The target is PagR, a transcriptional repressor from Planctomycetota, and the sequence considered here may be only one domain of it. Repressors of this kind bind DNA and hold genes in the off state. The target chain is: MQSASKPTEQELELKVLEMAADVLKVLAHPYRLKIVELLSENRLSVGDLAEHLDLAHNAVSQHLSQMKAHGILDVVRVGRTAYYHVINPNATNVIKCIKEHGCGRKQ

The site combines strand residues Asp74 to Val78 and Tyr83 to Val86 with neighbouring helix and loop residues, among them Glu41, Asn42, Arg43 and Ile87. It offers a nonpolar patch (Val76, Val78) beside an aromatic ring (Tyr83), basic side chains (Arg43, Arg77) and an acidic one (Asp74).

The binder is a nanobody, numbered sequentially along its chain. The starting chain is: QVQLVESGGGSVQAGGSLRLSCAASGTTDRLHILGWFRQAPGKEREGVAALLASGGPAYYADSVKGRFTVSLDNAKNTVYLQMNSLKPEDTALYYCAADERSGGDLFSESSYKYWGQGTQVTVSA

Predicted structure:
């Protein structure tokens, strides 16, 4: 009878999976993935990101605002300049996984 | 429930160097922003340098950029401020500050909940 079963380290609760799915939905965009990569290693303003991505400022700002609203990024200010940074370790881990494993390519 | 203790202050001739340390204790795993402030006699306390506990580059006030370097040693829960090419105008009481929030104005006192008691730096001409 499994009614008093021991917890398993490998089995994820549905609530945890729902939270992870929300993060993945926000990150399901190549520009947003690139933003996480760039911000994980660099101090970049909105203008710097726009230049790196070859996007208009308002397009980058919309991505950043959505990612902040969903808990992926937060913003700090120094003088008149805003700098976004990654606050969700799952977002960082997604980029790390992509760098280490690519798109699932194996030898 | 975080305590911050600064050390490493002292007197030095202009052009000299000092390294300040800020040892953090308590629930330090919740800290996200870390900063150094200073207050010269008769002046308001001002932000000098800051960094994010998650890593990345540091941020500096224009008056110290290129001369000061802030860093974090997570293993020792210690924030450092390396001060090179010191000038008499760097004379001040230096404070370490930290907060649990991940956002805000890094050089505003109101962004930081936890403060050390300060360490004096005196730079003579």
């Amino acid at each position: 009878m499994q009614s008093a079963s021991k917890p398993t380290e490998q089995e994820l609760e549905l609530k945890v999976l729902e939270m992870a799915a929300d993060v993945l939905k926000v990150l399901a965009h190549p520009y947003r993935l690139k933003i996480v990569e760039l911000l994980s290693e660099n101090r970049l303003s909105v203008g710097d990101l726009a230049e790196h991505l070859d996007l208009a400022h308002n397009a980058v700002s919309q991505h950043l605002s959505q990612m902040k609203a969903h808990g992926i990024l937060d913003v700090v200010r120094v003088g008149r300049t805003a700098y976004y940074h990654v606050i969700n370790p799952n977002a960082t881990n997604v980029i790390k996984c992509i760098k280490e494993h690519g798109c699932g390519r194996k030898q | 429930q975080v305590q911050l203790v600064e050390s490493g202050g002292g007197s030095v001739q202009a052009g000299g160097s000092l390294r300040l340390s800020c040892a953090a204790s308590g629930t330090t795993d919740r800290l996200h922003i870390l900063g150094w402030f200073r207050q010269a006699p008769g002046k308001e306390r001002e932000g000098v340098a800051a960094l994010l506990a998650s890593g990345g580059p540091a941020y500096y006030a224009d008056s110290v950029k290129g001369r000061f370097t802030v860093s974090l040693d997570n293993a020792k829960n210690t924030v450092y401020l390396q001060m090179n090419s010191l000038k008499p105008e760097d004379t001040a009481l230096y404070y370490c500050a930290a907060d649990e929030r991940s956002g805000g104005d890094l050089f505003s006192e109101s962004s930081y909940k936890y403060w050390g008691q300060g360490t004096q730096v005196t730079v003579s001409a």

Its modelled interface uses two loops. In CDR2, Leu52 packs against the target's His85, Pro57 against Arg43, and Tyr59 against Arg43, Val78 and Tyr83, while the backbone of Ala58 hydrogen-bonds to Arg43. In CDR3, Ser102 hydrogen-bonds to Asp74 and, through its backbone, to His85. Gly104 pairs backbone to backbone with Val75 and Arg77, as Leu106 does with Arg77. Leu106 also packs on Val76 and Val78, and Phe107 on Val78. Structures and outcomes alike are a prediction model's reading of the interface; none is a laboratory measurement.

The first design carries leucine 52 to isoleucine, serine 54 to arginine and phenylalanine 107 to tryptophan. In plain terms, it looks like a predicted improvement, and it becomes the working design. In CDR2, Ile52 keeps the packing on the target's His85, and Arg54, like the serine before it, makes no lasting contact. In CDR3, Trp107 stays against Val78. The listed contacts are essentially unchanged, so they do not explain the gain.

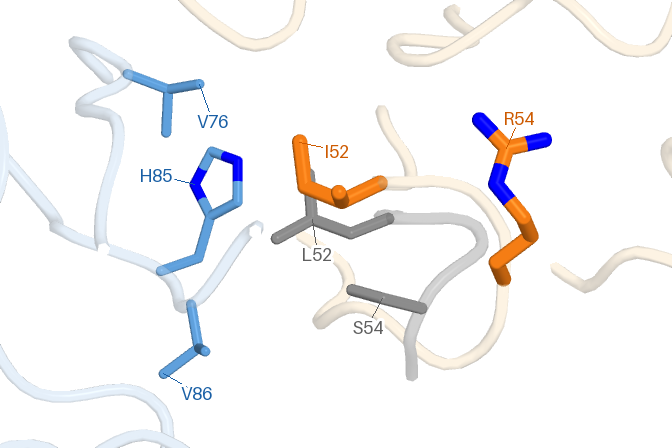
Leucine 52 to isoleucine and serine 54 to arginine, with old side chains in gray, new ones in orange and the target's Val76, His85 and Val86 in blue. Each close-up shows one of several predicted models, with close polar atoms joined by dashes; the description keeps to bonds found in a majority of the models.

The next design combines tyrosine 59 to isoleucine, aspartate 105 to arginine and leucine 106 to tyrosine. The predicted effect on binding, judged against the working design, is a large reduction, and the substitutions are dropped. Tyr59 had packed on the target's Arg43, Val76, Val78 and Tyr83, Asp105 on Arg77, and Leu106 on Val76 and Val78. The model now finds no dependable placement for any of the three replacements. One likely factor is charge, since Arg105 would face the basic Arg77 where an acid had been.

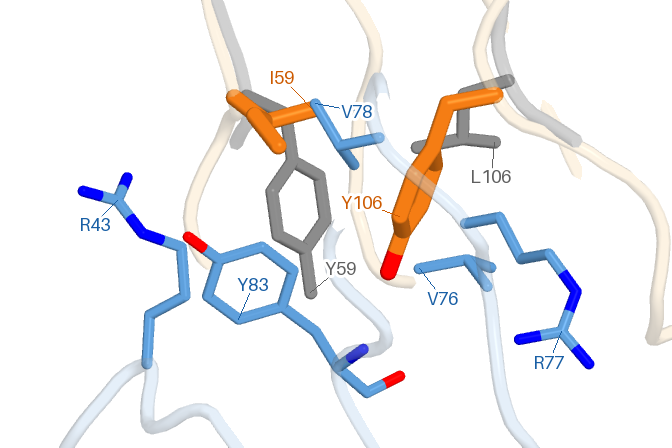
Leucine 106 to tyrosine and tyrosine 59 to isoleucine, laid onto the earlier pose near the target's Arg43, Val76, Arg77, Val78 and Tyr83.

Here glycine 104 to glutamate is paired with aspartate 105 to tyrosine. Introduced into the working design, the pair is predicted to loosen binding severely, and the working design stands. Gly104 had met the target's Val75 and Arg77 through backbone hydrogen bonds, with Asp105 packed on Arg77; neither arrangement is recovered with confidence. Glutamate probably brings too much side chain to a position that had none.

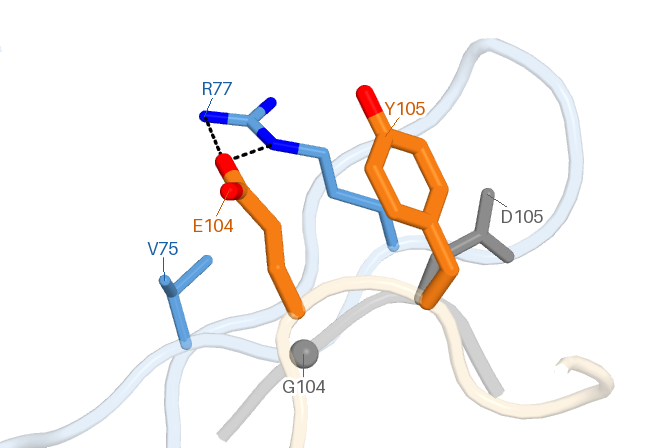
Glycine 104 to glutamate and aspartate 105 to tyrosine beside the target's Val75 and Arg77.

Isoleucine 33 to valine, in CDR1, is tried with tryptophan 107 to leucine. If this design goes ahead, the working design is expected to remain much the better binder, so it is kept. Residue 33 has no steady target contact in either version, and Leu107 still packs on the target's Val78. The contact list therefore accounts for little of the loss; leucine's lack of an aromatic ring may matter.

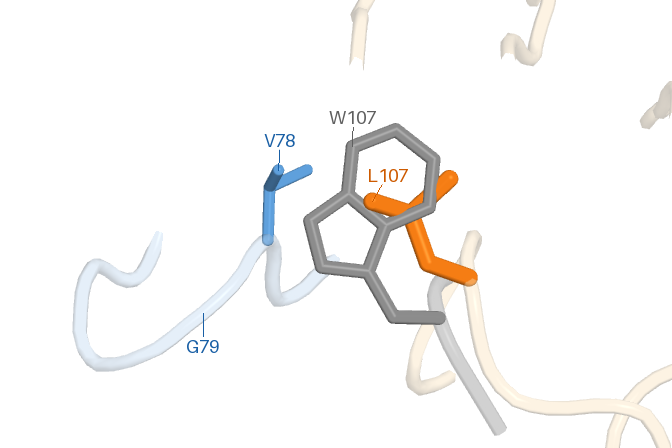
Tryptophan 107 to leucine near the target's Val78 and Gly79.

Another design joins alanine 58 to arginine with serine 102 to leucine. With these substitutions, interaction with the target is predicted to be strongly disfavoured, and neither is retained. Ala58 had given a backbone hydrogen bond to the target's Arg43, and Ser102 had bonded to Asp74 and, from its backbone, to His85. All of this is lost from the confident model. Leucine's nonpolar side chain cannot hydrogen-bond to Asp74, a plausible part of the cost.

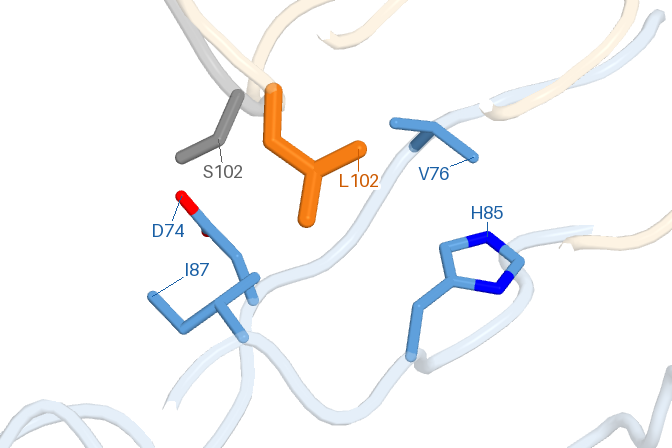
Serine 102 to leucine near the target's Asp74, Val76, His85 and Ile87.

Isoleucine 52 to serine is now combined with leucine 106 to tyrosine. Adding them should make binding much weaker, by the model's estimate, and the working design is unchanged. Ile52 had packed on the target's His85, and Leu106 on Val76 and Val78 while pairing with the backbone of Arg77. Neither replacement is placed reliably. Both exchange a nonpolar side chain for a more polar one, which probably suits this patch less well.

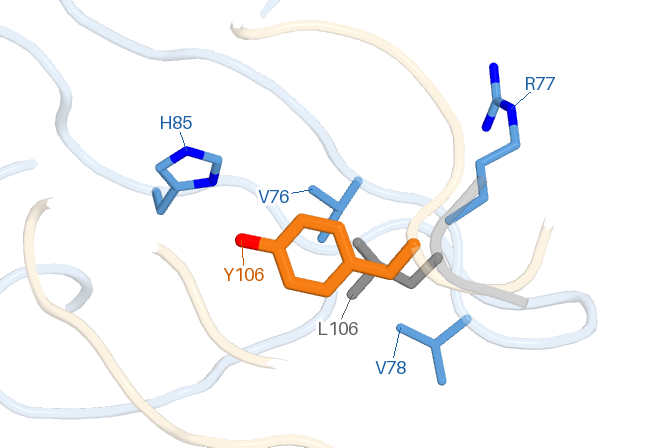
Leucine 106 to tyrosine, laid onto the earlier pose near the target's Val76, Arg77, Val78 and His85.

Serine 102 to alanine and glycine 104 to proline come next, both in CDR3. The design looks like a large predicted step backward and is set aside. The serine's bonds to the target's Asp74 and His85, and the glycine's backbone pairing with Val75 and Arg77, are no longer modelled with confidence. Proline has no backbone N–H to offer a hydrogen bond, which may undermine the pairing at 104, although the alanine could contribute as well.

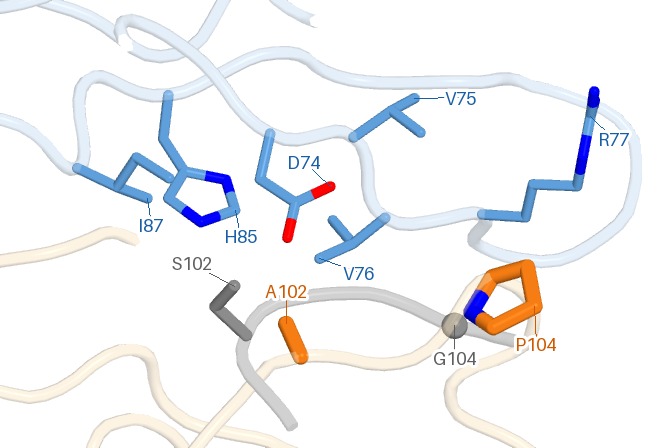
Serine 102 to alanine and glycine 104 to proline near the target's Asp74, Val75, Val76, Arg77, His85 and Ile87.

A broader design changes isoleucine 52 to proline, tyrosine 59 to arginine, serine 102 to alanine and aspartate 105 to glycine. The predicted effect, against the working design, is again a large reduction, and nothing is carried forward. The replaced residues had covered the target's His85, the Arg43–Val76–Val78–Tyr83 surface, Asp74 and Arg77 respectively, and none of the new ones holds a trusted position. Arg59 likely suffers from placing positive charge beside Arg43.

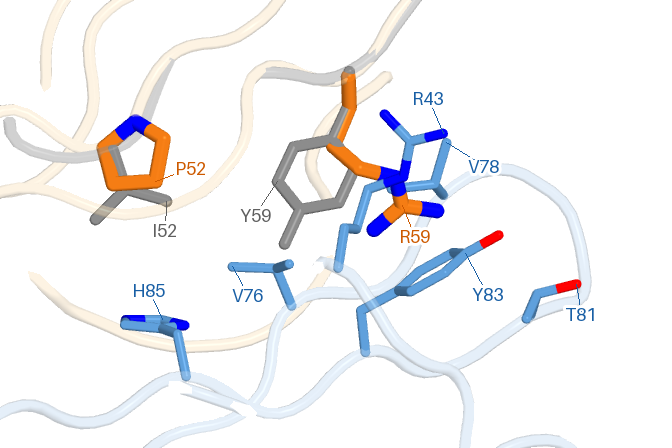
Tyrosine 59 to arginine and isoleucine 52 to proline, laid onto the earlier pose near the target's Arg43, Val76, Val78, Thr81, Tyr83 and His85.

Serine 102 to tryptophan, leucine 106 to isoleucine and tryptophan 107 to leucine are then introduced together. Engineered into the working design, they are predicted to loosen binding greatly, and they are not kept. The hydrogen bonds of Ser102 to the target's Asp74 and His85 disappear from the confident model, as does packing by residues 106 and 107 on Val76 and Val78. Tryptophan is far larger than serine and probably fits poorly at 102, but the three effects cannot be separated.

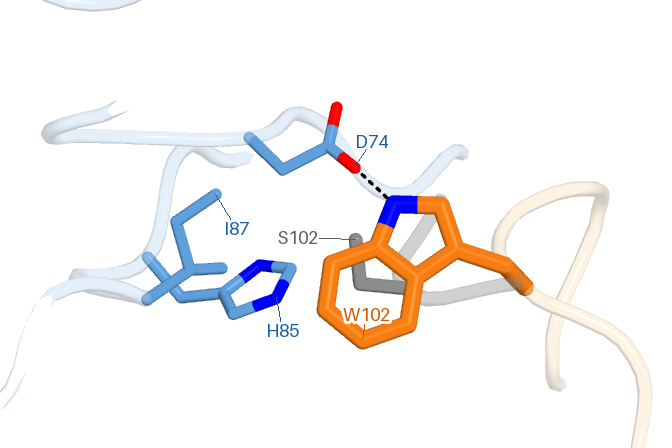
Serine 102 to tryptophan near the target's Asp74, His85 and Ile87.

The following design has tyrosine 59 to valine, glycine 104 to phenylalanine and aspartate 105 to threonine. If it is adopted, the working design is expected to be the better binder by a wide margin, and so it stays in place. Contact with the target's Arg43, Val76, Val78 and Tyr83 through residue 59, and with Val75 and Arg77 through residues 104 and 105, is no longer resolved. Valine is smaller than tyrosine and lacks its ring, so it would probably cover less of this surface.

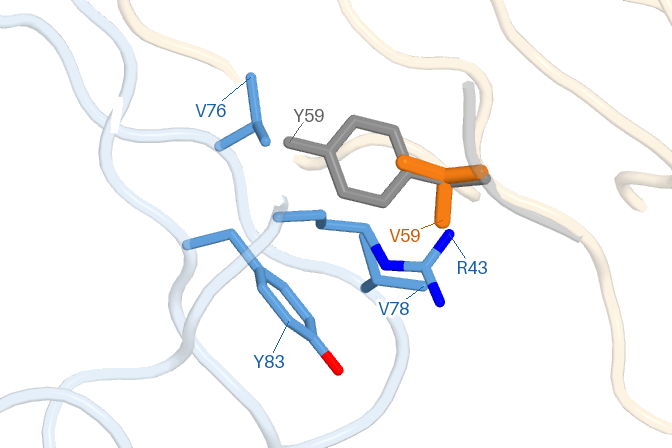
Tyrosine 59 to valine, laid onto the earlier pose near the target's Arg43, Val76, Val78 and Tyr83.

Two CDR2 substitutions follow: glycine 55 to asparagine and proline 57 to phenylalanine. With them, interaction with the target is predicted to be favoured, and this becomes the working design. Pro57 had packed on the target's Arg43 and His85; Phe57 covers Glu41, Asn42 and Arg43 instead. Asn55 makes only marginal contact with His85. Nearby, Ile52 now also reaches Val76, and Arg54 packs on Ile87. The larger aromatic side chain at 57 plausibly accounts for some of the gain.

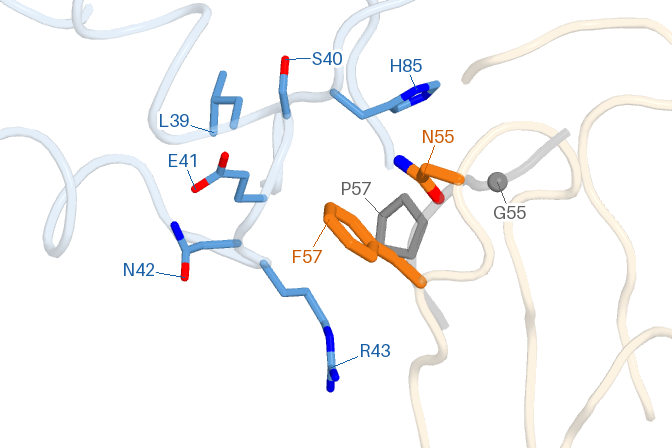
Proline 57 to phenylalanine and glycine 55 to asparagine near the target's Leu39, Ser40, Glu41, Asn42, Arg43 and His85.

Isoleucine 52 to leucine, tyrosine 59 to phenylalanine, tryptophan 107 to phenylalanine and serine 111 to threonine make up the next design. Adding them should make binding tighter, according to the prediction, and the result is the new working design. Leu52 keeps the target's His85 but gives up Val76. Phe59 retains Arg43, Val78 and Tyr83, and Phe107 retains Val78. Thr111 touches nothing steadily, and the packing of Asp105 on Arg77 fades. Contacts are, if anything, fewer, so they leave the improvement unexplained.

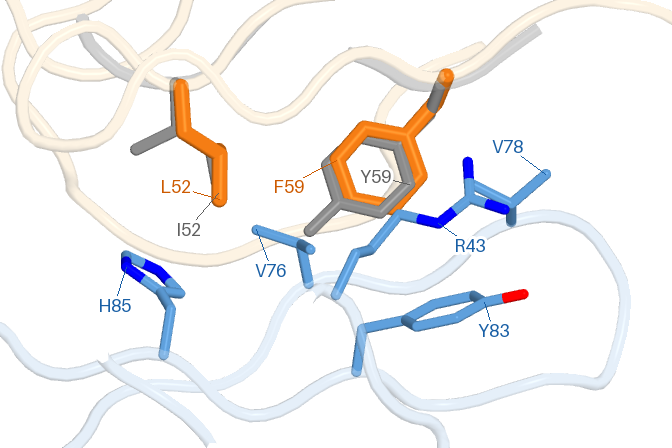
Tyrosine 59 to phenylalanine and isoleucine 52 to leucine near the target's Arg43, Val76, Val78, Tyr83 and His85.

Leucine 52 to glutamate, arginine 54 to lysine, phenylalanine 59 to tyrosine and glycine 104 to glutamine are tested as a set. The design looks like a large step backward in the model, and the working design is retained. Packing on the target's His85, Ile87 and the Arg43–Val78–Tyr83 surface loses its confident placement, as does the backbone pairing of residue 104. Glutamate puts a charge where a nonpolar side chain had packed, a probable contributor; Tyr59 is a less obvious suspect, having served in earlier working designs.

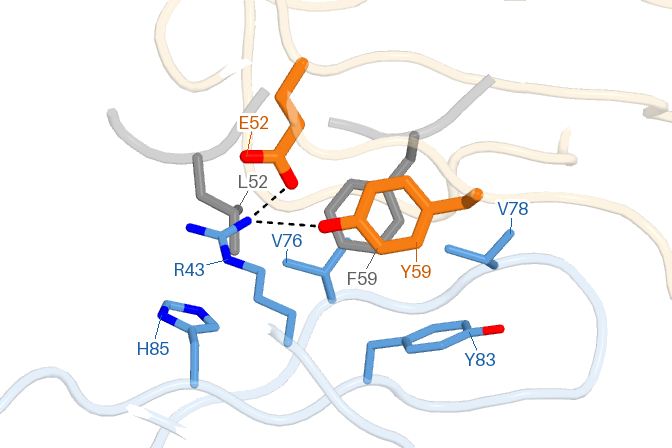
Phenylalanine 59 to tyrosine and leucine 52 to glutamate near the target's Arg43, Val76, Val78, Tyr83 and His85.

The next set is leucine 52 to phenylalanine, phenylalanine 57 to tyrosine, aspartate 105 to glycine and leucine 106 to tyrosine. Its predicted effect on binding is a large reduction, and the set is discarded. Leu52 had packed on the target's His85, Phe57 on Glu41, Asn42 and Arg43, and Leu106 on Val76 and Val78; Asp105 had only grazed Arg77. No replacement is confidently placed. Tyrosine is bulkier and more polar than leucine, which may again count against it at 106.

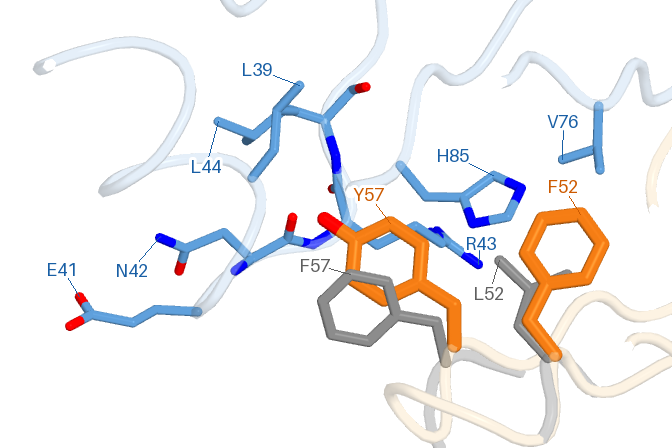
Phenylalanine 57 to tyrosine and leucine 52 to phenylalanine, laid onto the earlier pose near the target's Leu39, Glu41, Asn42, Arg43, Leu44, Val76 and His85.

Isoleucine 33 to phenylalanine, aspartate 105 to arginine and leucine 106 to isoleucine form another combination. Engineered into the working design, it is predicted to loosen binding, plainly though less drastically than many others, and it is not adopted. Several contacts actually increase: Phe33 packs on the target's Val76, and Arg105 packs on Arg77 while its side chain hydrogen-bonds to the backbone of Gly79. Ile106 keeps Val76 and the backbone pairing with Arg77 but loses Val78. The like charges of Arg105 and Arg77 may offset what is gained.

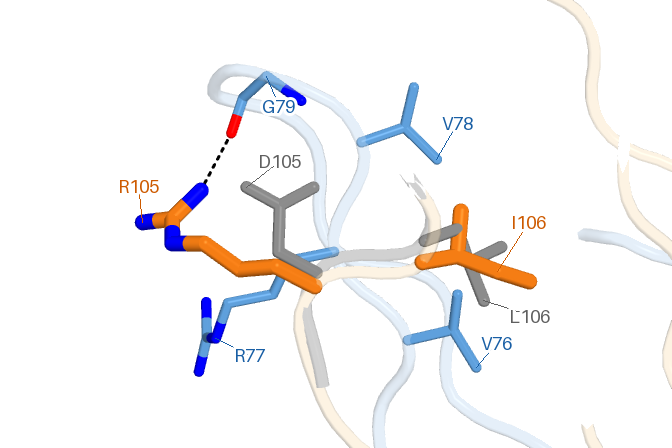
Leucine 106 to isoleucine and aspartate 105 to arginine near the target's Val76, Arg77, Val78 and Gly79.

A further design changes arginine 54 to serine, phenylalanine 57 to valine, phenylalanine 59 to histidine and glycine 104 to tyrosine. If it goes ahead, the working design is expected to be by far the better binder, and it is kept. Arg54 had packed on the target's Ile87, Phe57 on Glu41, Asn42 and Arg43, and Phe59 on Arg43, Val78 and Tyr83, with Gly104 paired to Val75 and Arg77. None of these is confidently replaced. Valine's smaller, non-aromatic side chain probably covers less at 57, but the share of each substitution is unknown.

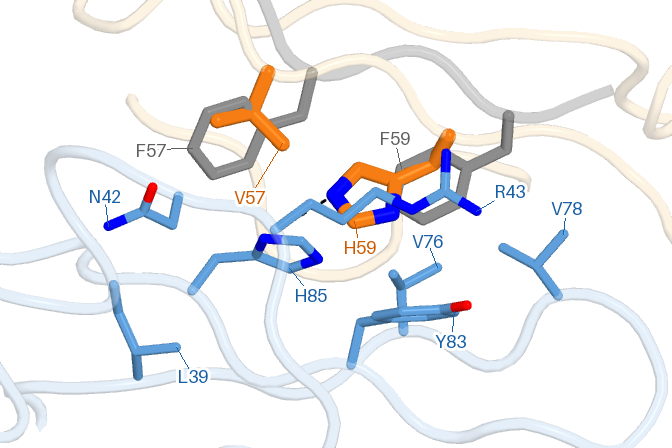
Phenylalanine 59 to histidine and phenylalanine 57 to valine near the target's Leu39, Asn42, Arg43, Val76, Val78, Tyr83 and His85.

Leucine 52 to isoleucine, alanine 53 to glycine, arginine 54 to valine and phenylalanine 57 to proline are combined in CDR2. With these changes, interaction with the target is predicted to be strongly disfavoured, and the working design stands. Ile52 packs on the target's Val76 and His85, and Phe59 gains Val76, yet Val54 loses Ile87 and Pro57 keeps only Arg43 of its predecessor's three partners. Residue 53 has no steady contact before or after. The smaller surface of proline is a reasonable partial explanation.

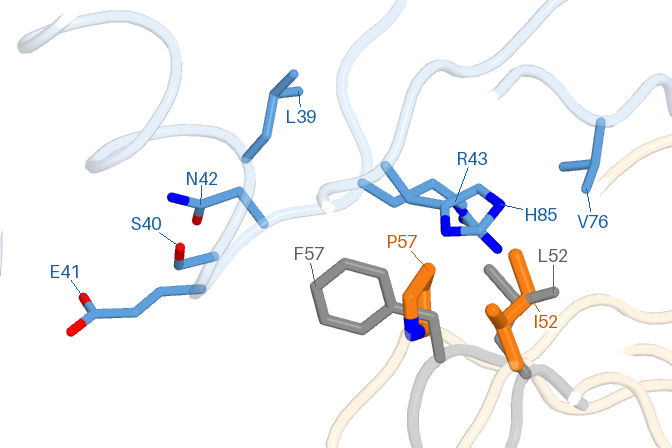
Phenylalanine 57 to proline and leucine 52 to isoleucine near the target's Leu39, Ser40, Glu41, Asn42, Arg43, Val76 and His85.

The best design overall is therefore the one that introduced Leu52, Phe59, Phe107 and Thr111 on top of Arg54, Asn55 and Phe57. It is predicted to be far better than the starting nanobody, with a confidently modelled interface. Positions 52 and 107 have returned to their original residues, so the net differences are Arg54, Asn55, Phe57, Phe59 and Thr111. Its chain is: QVQLVESGGGSVQAGGSLRLSCAASGTTDRLHILGWFRQAPGKEREGVAALLARNGFAFYADSVKGRFTVSLDNAKNTVYLQMNSLKPEDTALYYCAADERSGGDLFSESTYKYWGQGTQVTVSA

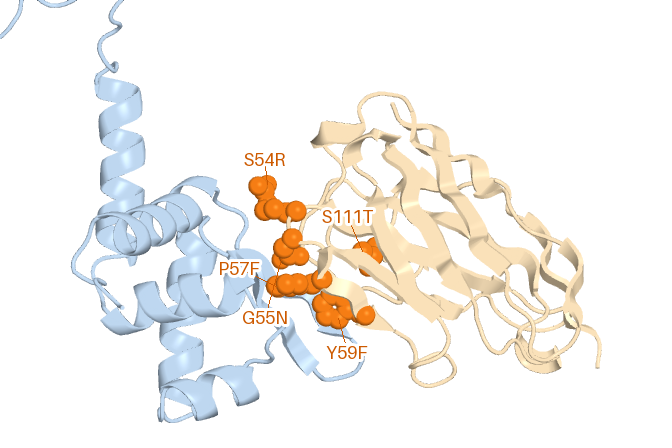
The whole complex, with the target in pale blue, the binder in pale orange and the side chains that differ from the start as orange spheres.

Taken together, the predictions favor a binder that meets this target with nonpolar and aromatic side chains from CDR2 and a largely conserved CDR3. At 52, leucine or isoleucine suits His85; serine, proline, glutamate and phenylalanine appear only in designs that fare much worse. At 57, phenylalanine spreads over Glu41, Asn42 and Arg43 and belongs to the best design. At 59, tyrosine and phenylalanine both serve against Arg43, Val78 and Tyr83, whereas isoleucine, valine, arginine and histidine do not appear in any improved design. Arginine at 54 can pack on Ile87.

In CDR3, the predictions favor keeping Ser102 for Asp74 and His85, Gly104 for backbone pairing with Val75 and Arg77, and Leu106 for Val76 and Val78. Every design that alters one of these is predicted to bind less well. An aromatic residue at 107, phenylalanine or tryptophan, is preferable to leucine. Asp105 is best left alone, although its contact with Arg77 seems dispensable. The things to avoid are side chains at 104, added positive charge near Arg43 or Arg77, and polar replacements within the nonpolar patch. These lessons remain provisional, because every design changes several residues at once and no substitution is tested by itself.